Shaping an antibody against an IstB-like ATP binding protein

A glutamate on one helix of the IstB-like ATP binding protein from Flavobacterium faces the tip of our starting antibody's third heavy-chain loop, meeting both side chains and backbone. Nothing here comes from a binding measurement: every structure and effect is predicted.

The target, possibly a single domain of the protein: MQTDHPFHYKANIERINFDQTRNVNRNTILRLAECKFVEKNEKILITGSTGVGKSYLGSALDYQARIQGFKVNYFNNSKLFAKLKIDKADGSYLRELAKIERQDVIILDDFGLQALDSSNRITLLEIIEDRHNNGSIIVISQIPEHGLYDIIGEKTITDAILDRLINESQRIELHGESMRKKRGINKG

The starting antibody Fv: VH: EVQLVQSGAEVKKPGESLKISCRGSGYTFTSYTIGWVRQMPGKGLEWMGIIYPRLSLTRYSPSFQGQVTISADKSINTAYLQWSSLKASDTAMYYCARDLHKFRLGFPAFGYWGQGTLVTVSS VL: DIQMTQSPSSLSASVGDRVTITCRASQSIYGALNWYQQKPGKTPKLLIYAASTLQSGVPSRFSGSGSGTDFTLTISSLQPEDFATYYCQQTYSNGPFSFGQGTKVEIK

Here is the predicted structure of the unmutated complex.
């Protein structure tokens, strides 16, 4: 029934290994492609600057999980949280959250934590808490890996989110300079 | 069966400390927020604050920030409300209440209530 | 802070009457409103959450409506056990989660 999920691009994990993830440990990518993180309800945090292949890696993991029979939903971050805020206010949140809970993996693309208001930060933490026992989440973030540690502080909603994303996830940082150096040769 | 059992009534003098408790049973304690509600004699309900025990995340009403401490001991499924120095104006009934839905930190619906703890503070 | 104002502060009614209690928020809370019942000397009881969702075990004569700033609790046919004080509570976002001041429903 959900075979009609948008297939604008079906990423090949093998192509990721050769072209877009050379600055990431190859064995790490291959282990992720086995999708054991799904069985363990683990979190994946993909970071790096624009143009470094973050969304391609996320799409490849999406595809790998689907061909292995896992249920996956891929979300645009801002659209999801705008909808969920309305759902919480009109009483439909639990029904909509149950739809998310039935997924083995959810993927949040274009994540910008600083763009979330306080209500949406709470919603994100609620989703993260739900995933702890019920499934996996992949977050594709624009925050560089080295900058994430500077945000962790006192226990607040924001600090709780970042602690979960940094300390309870497998983190993958894609290096932007490597990708630009490859393309720079061709630009001449 | 979900139950919240609160500690017994207290009679105190101004300036004394107090810690009252709310023990949850019949559910996974750490997955649900616990709120504290004050009711002064003959008055309405006042939300004091909330705790999400798994992460020890607390939020307080501005009226109670700095006036009380909310905490939890996950090992014995118990939430606490604590004063370091009681005032006569703290005389009230205090309720704990649990949110209906697990993993909810905002938008609570307090569907399960403790029996209340009467605190009397008088010289 | 979001202030909640209930109307009326008290009312007298007879068994069988239709009773309507209103609650107004100082700003939009969309549908993030709960209704509670408290009988003298008893603990509060949740009746309705998310403006209109009836809590399990609550009689169908209770209903809630409204969104935004204006909300109504209706008891379609008042019963002897319904004489109590009723509170609304806004639960929008991450707090504070303020209550209204209460509406006492008394026997006429």
């Amino acid at each position: 029934m959900q075979t009609d999920h948008p297939f604008h691009y079906k990423a090949n994990i093998e192509r990721i290994n050769f072209d877009q993830t050379r600055n990431v440990n190859r064995n790490t990518i291959l282990r992720l492609a086995e999708c054991k993180f799904v069985e363990k309800n683990e979190k994946i945090l993909i970071t790096g600057s624009t143009g470094v292949g973050k969304s391609y890696l996320g799409s490849a993991l999406d595809y790998q999980a689907r061909i292995q029979g896992f249920k996956v939903n891929y979300f645009n971050n801002s659209k999801l949280f705008a909808k969920l805020k309305i759902d919480k206010a009109d009483g439909s949140y639990l029904r909509e959250l149950a739809k998310i809970e039935r997924q083995d993996v959810i993927i949040l693309d274009d994540f910008g934590l600083q763009a979330l208001d306080s209500s949406n930060r709470i919603t994100l933490l609620e989703i993260i808490e739900d995933r702890h026992n019920n499934g996996s989440i992949i977050v594709i973030s624009q925050i560089p890996e080295h900058g994430l540690y500077d945000i962790i502080g006192e226990k607040t909603i924001t600090d709780a989110i970042l602690d979960r994303l940094i300390n309870e996830s497998q983190r993958i940082e894609l290096h932007g300079e490597s990708m630009r150096k490859k393309r720079g040769i061709n630009k001449g | 069966e979900v139950q919240l059992v609160q500690s017994g009534a207290e009679v105190k003098k101004p300036g004394e400390s107090l810690k009252i408790s709310c023990r949850g049973s019949g559910y996974t304690f750490t997955s649900y927020t616990i709120g504290w509600v004050r009711q002064m004699p003959g008055k309405g309900l006042e939300w004091m604050g909330i705790i999400y025990p798994r992460l020890s995340l607390t939020r307080y009403s501005p009226s109670f920030q700095g006036q009380v401490t909310i905490s939890a001991d996950k090992s014995i499924n118990t939430a606490y409300l604590q004063w370091s120095s009681l005032k006569a104006s703290d005389t009230a009934m205090y309720y704990c209440a649990r949110d209906l839905h697990k993993f909810r930190l905002g938008f609570p619906a307090f569907g399960y209530w403790g029996q209340g703890t009467l605190v009397t503070v008088s010289s | 802070d979001i202030q909640m104002t209930q109307s009326p502060s008290s009312l007298s009614a007879s068994v069988g009457d239709r009773v309507t209690i209103t609650c107004r928020a100082s700003q939009s809370i969309y549908g993030a409103l709960n209704w509670y019942q408290q009988k003298p000397g008893k603990t509060p009881k949740l009746l309705i959450y998310a403006a209109s969702t009836l809590q399990s075990g609550v009689p169908s004569r209770f209903s809630g409506s409204g969104s935004g700033t204006d909300f109504t609790l209706t008891i379609s046919s008042l019963q002897p056990e319904d004489f109590a004080t009723y509170y609304c509570q806004q639960t929008y976002s991450n707090g504070p989660f303020s209550f209204g001041q209460g509406t006492k429903v008394e026997i006429k």

H: and L: mark the antibody's heavy and light chains, and unprefixed residues belong to the target. Numbering runs sequentially along each chain, without an antibody scheme. The glutamate is E126. Each candidate is built on, and compared with, the incumbent, the best design so far.

We begin with H:F107L + L:G31A. The phenylalanine rests against K88, while the glycine has no steady contact. Following these substitutions, the binder is predicted to bind about as tightly as the incumbent, which stays. The antibody sits differently, with leucine against A89, Y93 and L94 and alanine grazing A89. The new hydrophobic contacts may simply offset the old one.

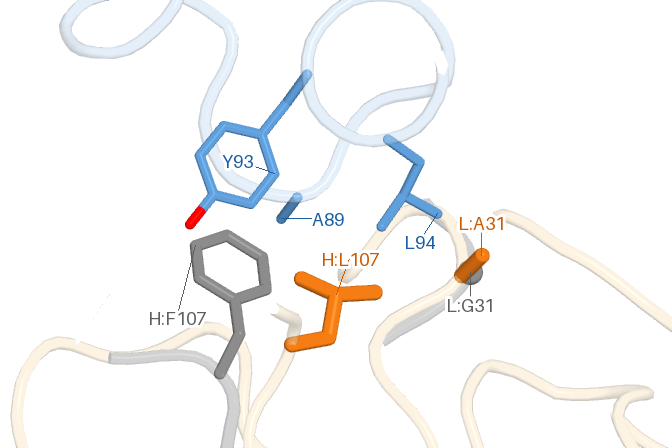
H:F107L + L:G31A near A89, Y93 and L94, with the old binder laid onto the new pose, old side chains gray, new ones orange and target residues blue. Here and below, any dashes link polar atoms that lie close in one sampled model; the description keeps to bonds found in a majority of the models.

Next comes H:R104N + L:Y30V. The arginine forms a salt bridge with E126, and the tyrosine leans on A89. After this pair, the model shows a large loss in affinity. No reliable pose emerges. Losing a positive charge beside E126 is a plausible cause, though the valine may share responsibility.

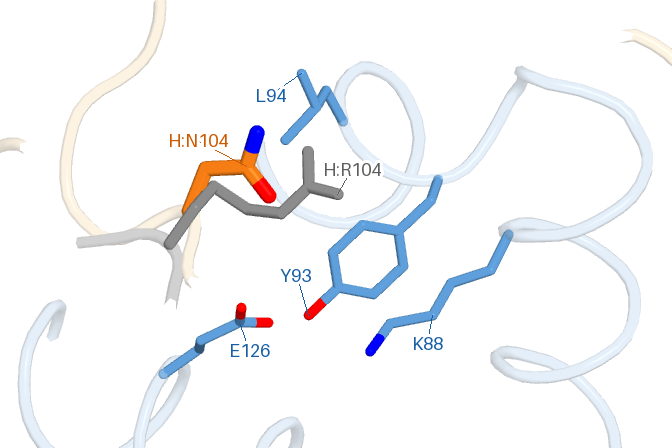
H:R104N with K88, Y93, L94 and E126.

H:R54L + L:Y92Q replaces an arginine that pairs with E129, touches H132 and lies near the like charge of R164, plus a tyrosine with no stable target contact. Introducing them is expected to lower binding sharply. The model cannot place the antibody with confidence. Leucine cannot form the salt bridge, which may matter more than relieving repulsion from R164, but neither substitution is tested alone.

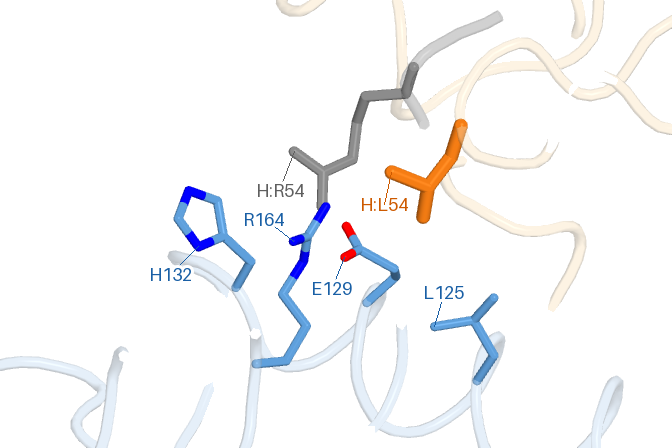
H:R54L with L125, E129, H132 and R164.

L:G31N adds a polar side chain where glycine makes no lasting contact. Following it, the binder is predicted to bind far less tightly. The pose becomes uncertain, and no lost contact explains why. Perhaps the loop, as it sits in this design, cannot accommodate asparagine.

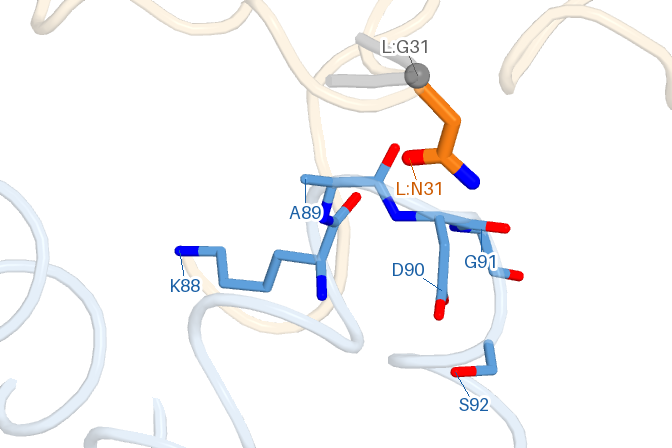
L:G31N laid onto the earlier pose, beside the target stretch from K88 to S92.

H:F107E + L:A50N changes the ring against K88 and an alanine that does not steadily reach the target. After these substitutions, computed affinity falls steeply. There is no dependable pose. Although glutamate might pair with lysine, this patch may prefer a nonpolar partner, as the earlier leucine suggests. The asparagine's part is unknown.

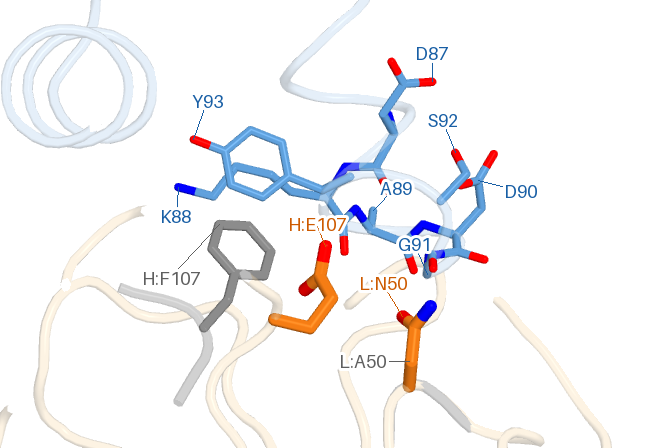
H:F107E + L:A50N laid onto the earlier pose, beside the target stretch from D87 to Y93.

H:L105N alters a leucine that nestles against L125 and E126 while its backbone hydrogen-bonds to E126. Introducing asparagine is predicted to lower binding greatly. No convincing complex forms in the model. The two side chains are similar in size, so the likely problem is putting a polar amide where a greasy surface fits.

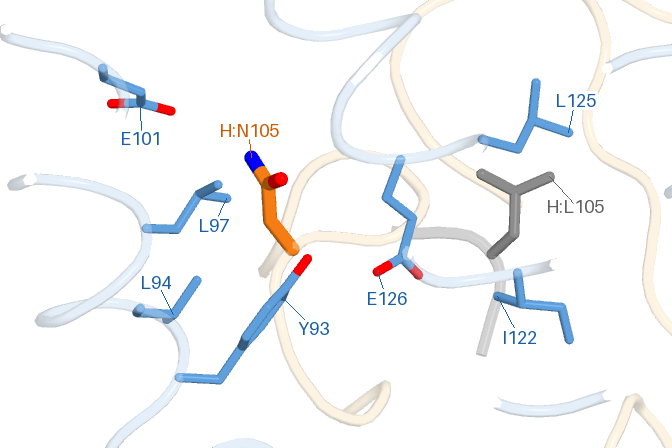
H:L105N laid onto the earlier pose, with target residues including I122, L125 and E126.

H:R104Y + L:A32L changes the arginine paired with E126 and an alanine with no regular contact. Following this pair, the binder is expected to bind much less tightly. Its placement is unresolved. Tyrosine offers bulk and a hydroxyl but no charge, which may be the trouble, although the larger leucine could also disturb its own loop.

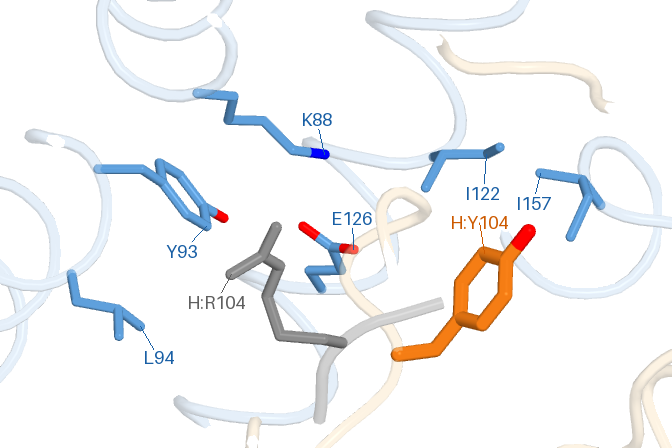
H:R104Y laid onto the earlier pose, with target residues including Y93, L94 and E126.

In H:Y52E + L:I29R, the tyrosine lies against E129 and hydrogen-bonds to it, while the isoleucine has no steady target contact. After the pair, the binder shows a large predicted loss in affinity. The model settles on no trustworthy pose. Glutamate facing E129 would be expected to repel it, and arginine might separately upset the light-chain loop.

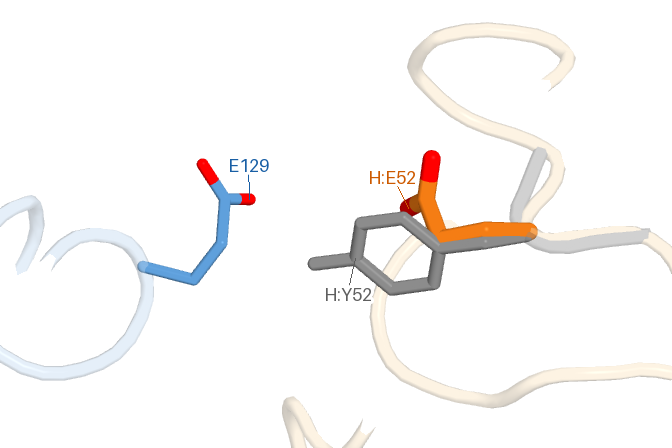
H:Y52E laid onto the earlier pose, beside E129.

L:Y30G removes the ring that leans on A89. Introducing it is predicted to raise binding, and this candidate becomes the incumbent. The glycine only brushes A89 and G91, but over on the heavy chain H:R104 gains contact with L97. Shedding bulk may let the antibody settle more comfortably, so a side chain that touches the target is not necessarily helping.

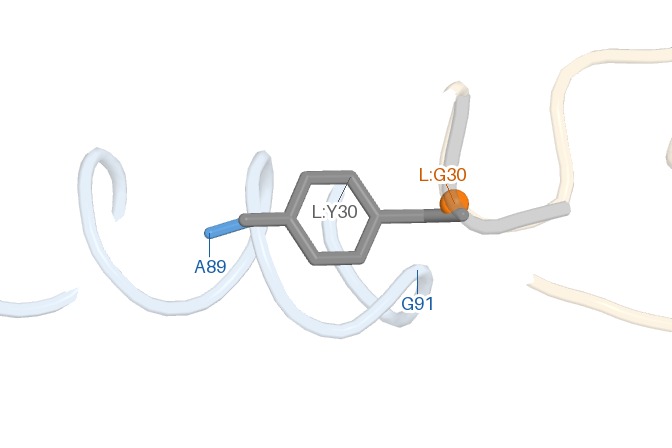
L:Y30G near A89 and G91, with the old binder laid onto the new pose.

H:R104I replaces an arginine that now lies against L97 and forms a salt bridge with E101. Following this substitution, the binder is predicted to bind less tightly, so the arginine stays. Isoleucine touches L94 but cannot pair with an acid. With nothing else changed, this suggests that hydrophobic contact alone does not replace arginine's reach and charge.

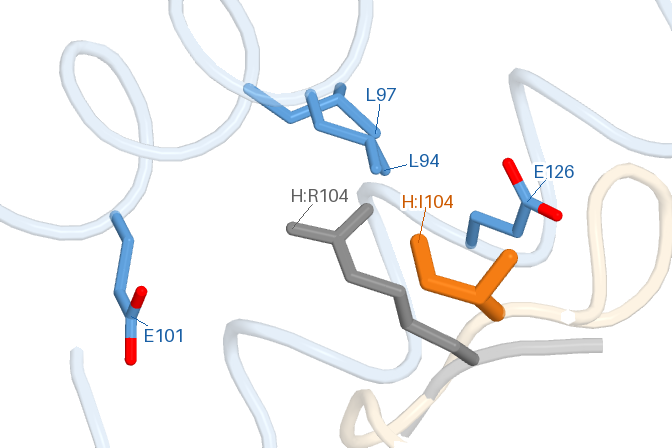
H:R104I with L94, L97, E101 and E126.

H:G106F + L:N94L changes a glycine whose backbone hydrogen-bonds to E126 and an asparagine resting on I122. After these substitutions, the model shows a gain in affinity, and both carry forward. Phenylalanine keeps the backbone bond and fits against K88, Y93, S119 and I122, while leucine keeps the I122 contact. Nearby, H:R104 trades E101 for D130, H:F103 moves from D130 toward L125 and E126, and H:L105 leaves L125. Better nonpolar coverage around I122 probably helps, though the credit cannot be divided here.

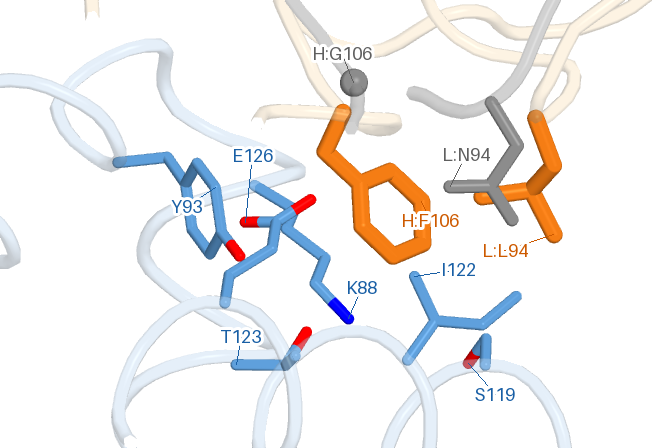
H:G106F + L:N94L with K88, Y93, S119, I122, T123 and E126.

H:F106I + L:G31D replaces that ring and a glycine now skimming K88, A89 and G91. Introducing them is expected to lower binding drastically. No pose is well supported. Branched isoleucine may fit poorly where a flat ring lay, or aspartate may be unwelcome beside the target's loop.

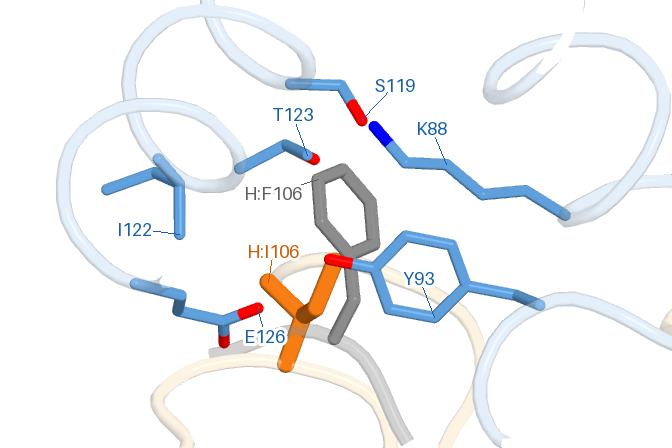
H:F106I with K88, Y93, S119, I122, T123 and E126.

H:R54K + L:G31N changes the same glycine, along with the arginine that pairs with E129, hydrogen-bonds to H132 and sits near R164. Following this pair, the binder is predicted to bind more tightly, making it the new incumbent. Lysine gives up H132 but keeps the E129 salt bridge, still close to R164. Asparagine rests on G91 and hydrogen-bonds to its backbone. H:L55 gains A160, and H:H101 and H:R104 reach L94, while H:Y52 and H:F103 lose some packing. L:G31N fared badly on the starting design, so intervening substitutions, perhaps L:Y30G next door, may have made room for it. The lysine could also account for the gain.

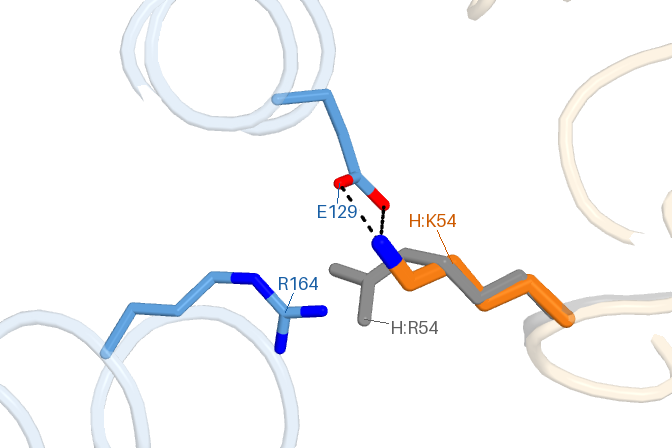
H:R54K with E129 and R164, the old binder laid onto the new pose.

H:L105N returns in this new setting, where the leucine touches I122 and retains its backbone bond to E126. After the substitution, predicted affinity drops a long way. The model finds no credible pose. As before, a polar side chain seems ill suited to this hydrophobic part of the helix.

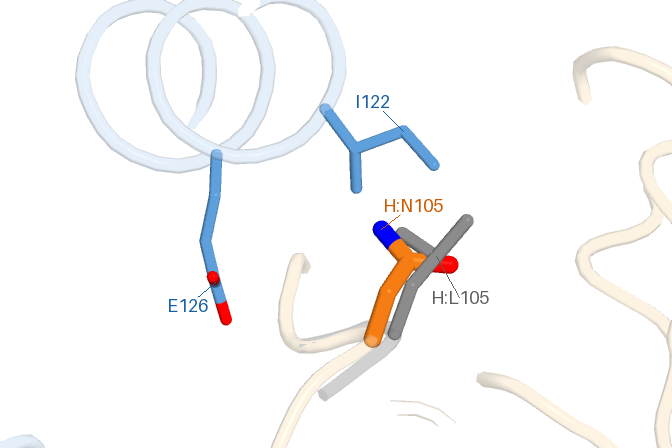
H:L105N with I122 and E126.

H:F106S removes the ring lying among K88, Y93, S119 and I122. Introducing serine is predicted to lower binding greatly. It preserves the backbone bond and adds its own hydrogen bond to E126, but the ring's packing disappears, H:R104 loses D130 and H:F107 loses L94. In this design the ring appears to support its neighbours too, and an extra hydrogen bond is poor compensation.

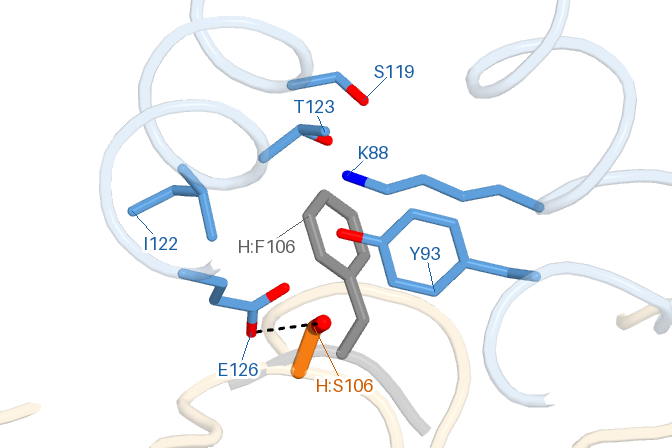
H:F106S with K88, Y93, S119, I122, T123 and E126.

In H:R104S + H:F107L, the arginine lies along L94 and L97 and pairs with E126 and D130, while the phenylalanine covers K88, Y93 and L94. Following these substitutions, the binder is expected to bind far less tightly. The pose cannot be assigned reliably. Because leucine at H:107 was tolerated in an earlier pair, the lost arginine is the likelier cause, though it is not isolated.

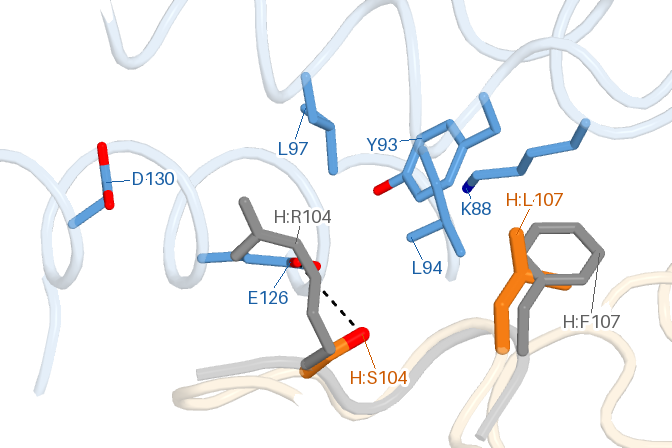
H:R104S + H:F107L with K88, Y93, L94, L97, E126 and D130.

The best design overall carries H:R54K + H:G106F + L:Y30G + L:G31N + L:N94L. It has a confidently modelled interface and is predicted to bind far better than the start.

Its sequence: VH: EVQLVQSGAEVKKPGESLKISCRGSGYTFTSYTIGWVRQMPGKGLEWMGIIYPKLSLTRYSPSFQGQVTISADKSINTAYLQWSSLKASDTAMYYCARDLHKFRLFFPAFGYWGQGTLVTVSS VL: DIQMTQSPSSLSASVGDRVTITCRASQSIGNALNWYQQKPGKTPKLLIYAASTLQSGVPSRFSGSGSGTDFTLTISSLQPEDFATYYCQQTYSLGPFSFGQGTKVEIK

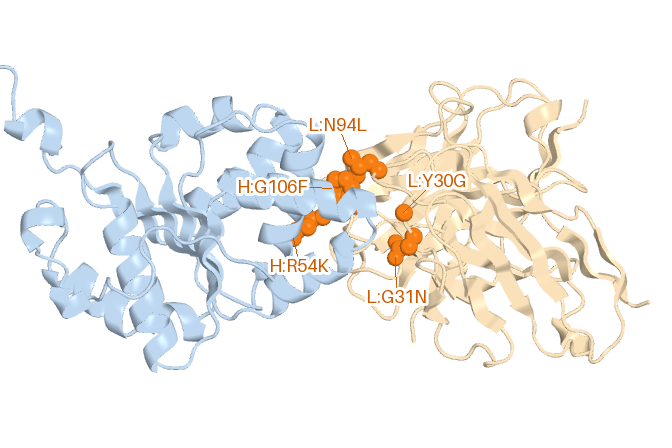
The final complex, with the target pale blue, the binder pale orange and side chains that differ from the start as orange spheres.

Against this target, the predictions favor positive and hydrogen-bonding partners for the acidic helix, with hydrophobic packing alongside. H:R104 supplies a long, charged side chain for E126 and D130, and the backbones of H:L105 and H:F106 also hold E126. At E129, the preferred combination is the hydrogen bond of H:Y52 and a positive residue at H:54.

For the surface formed by K88, Y93, L94 and I122, they favor leucine at H:105, an aromatic ring at H:106 and a sizeable hydrophobic residue at H:107, with L:L94 alongside. H:L55 and H:L57 cover L125, A160, T156 and I157, though neither was varied. Near G91, glycine is preferred to tyrosine at L:30, and asparagine at L:31 works only in the later context.

The predictions argue against removing the charge at H:104 or putting small polar residues at H:105 and H:106. Less certainly, because these came in pairs, they also discourage leucine at H:54 and acidic residues at H:52, H:107 and L:31.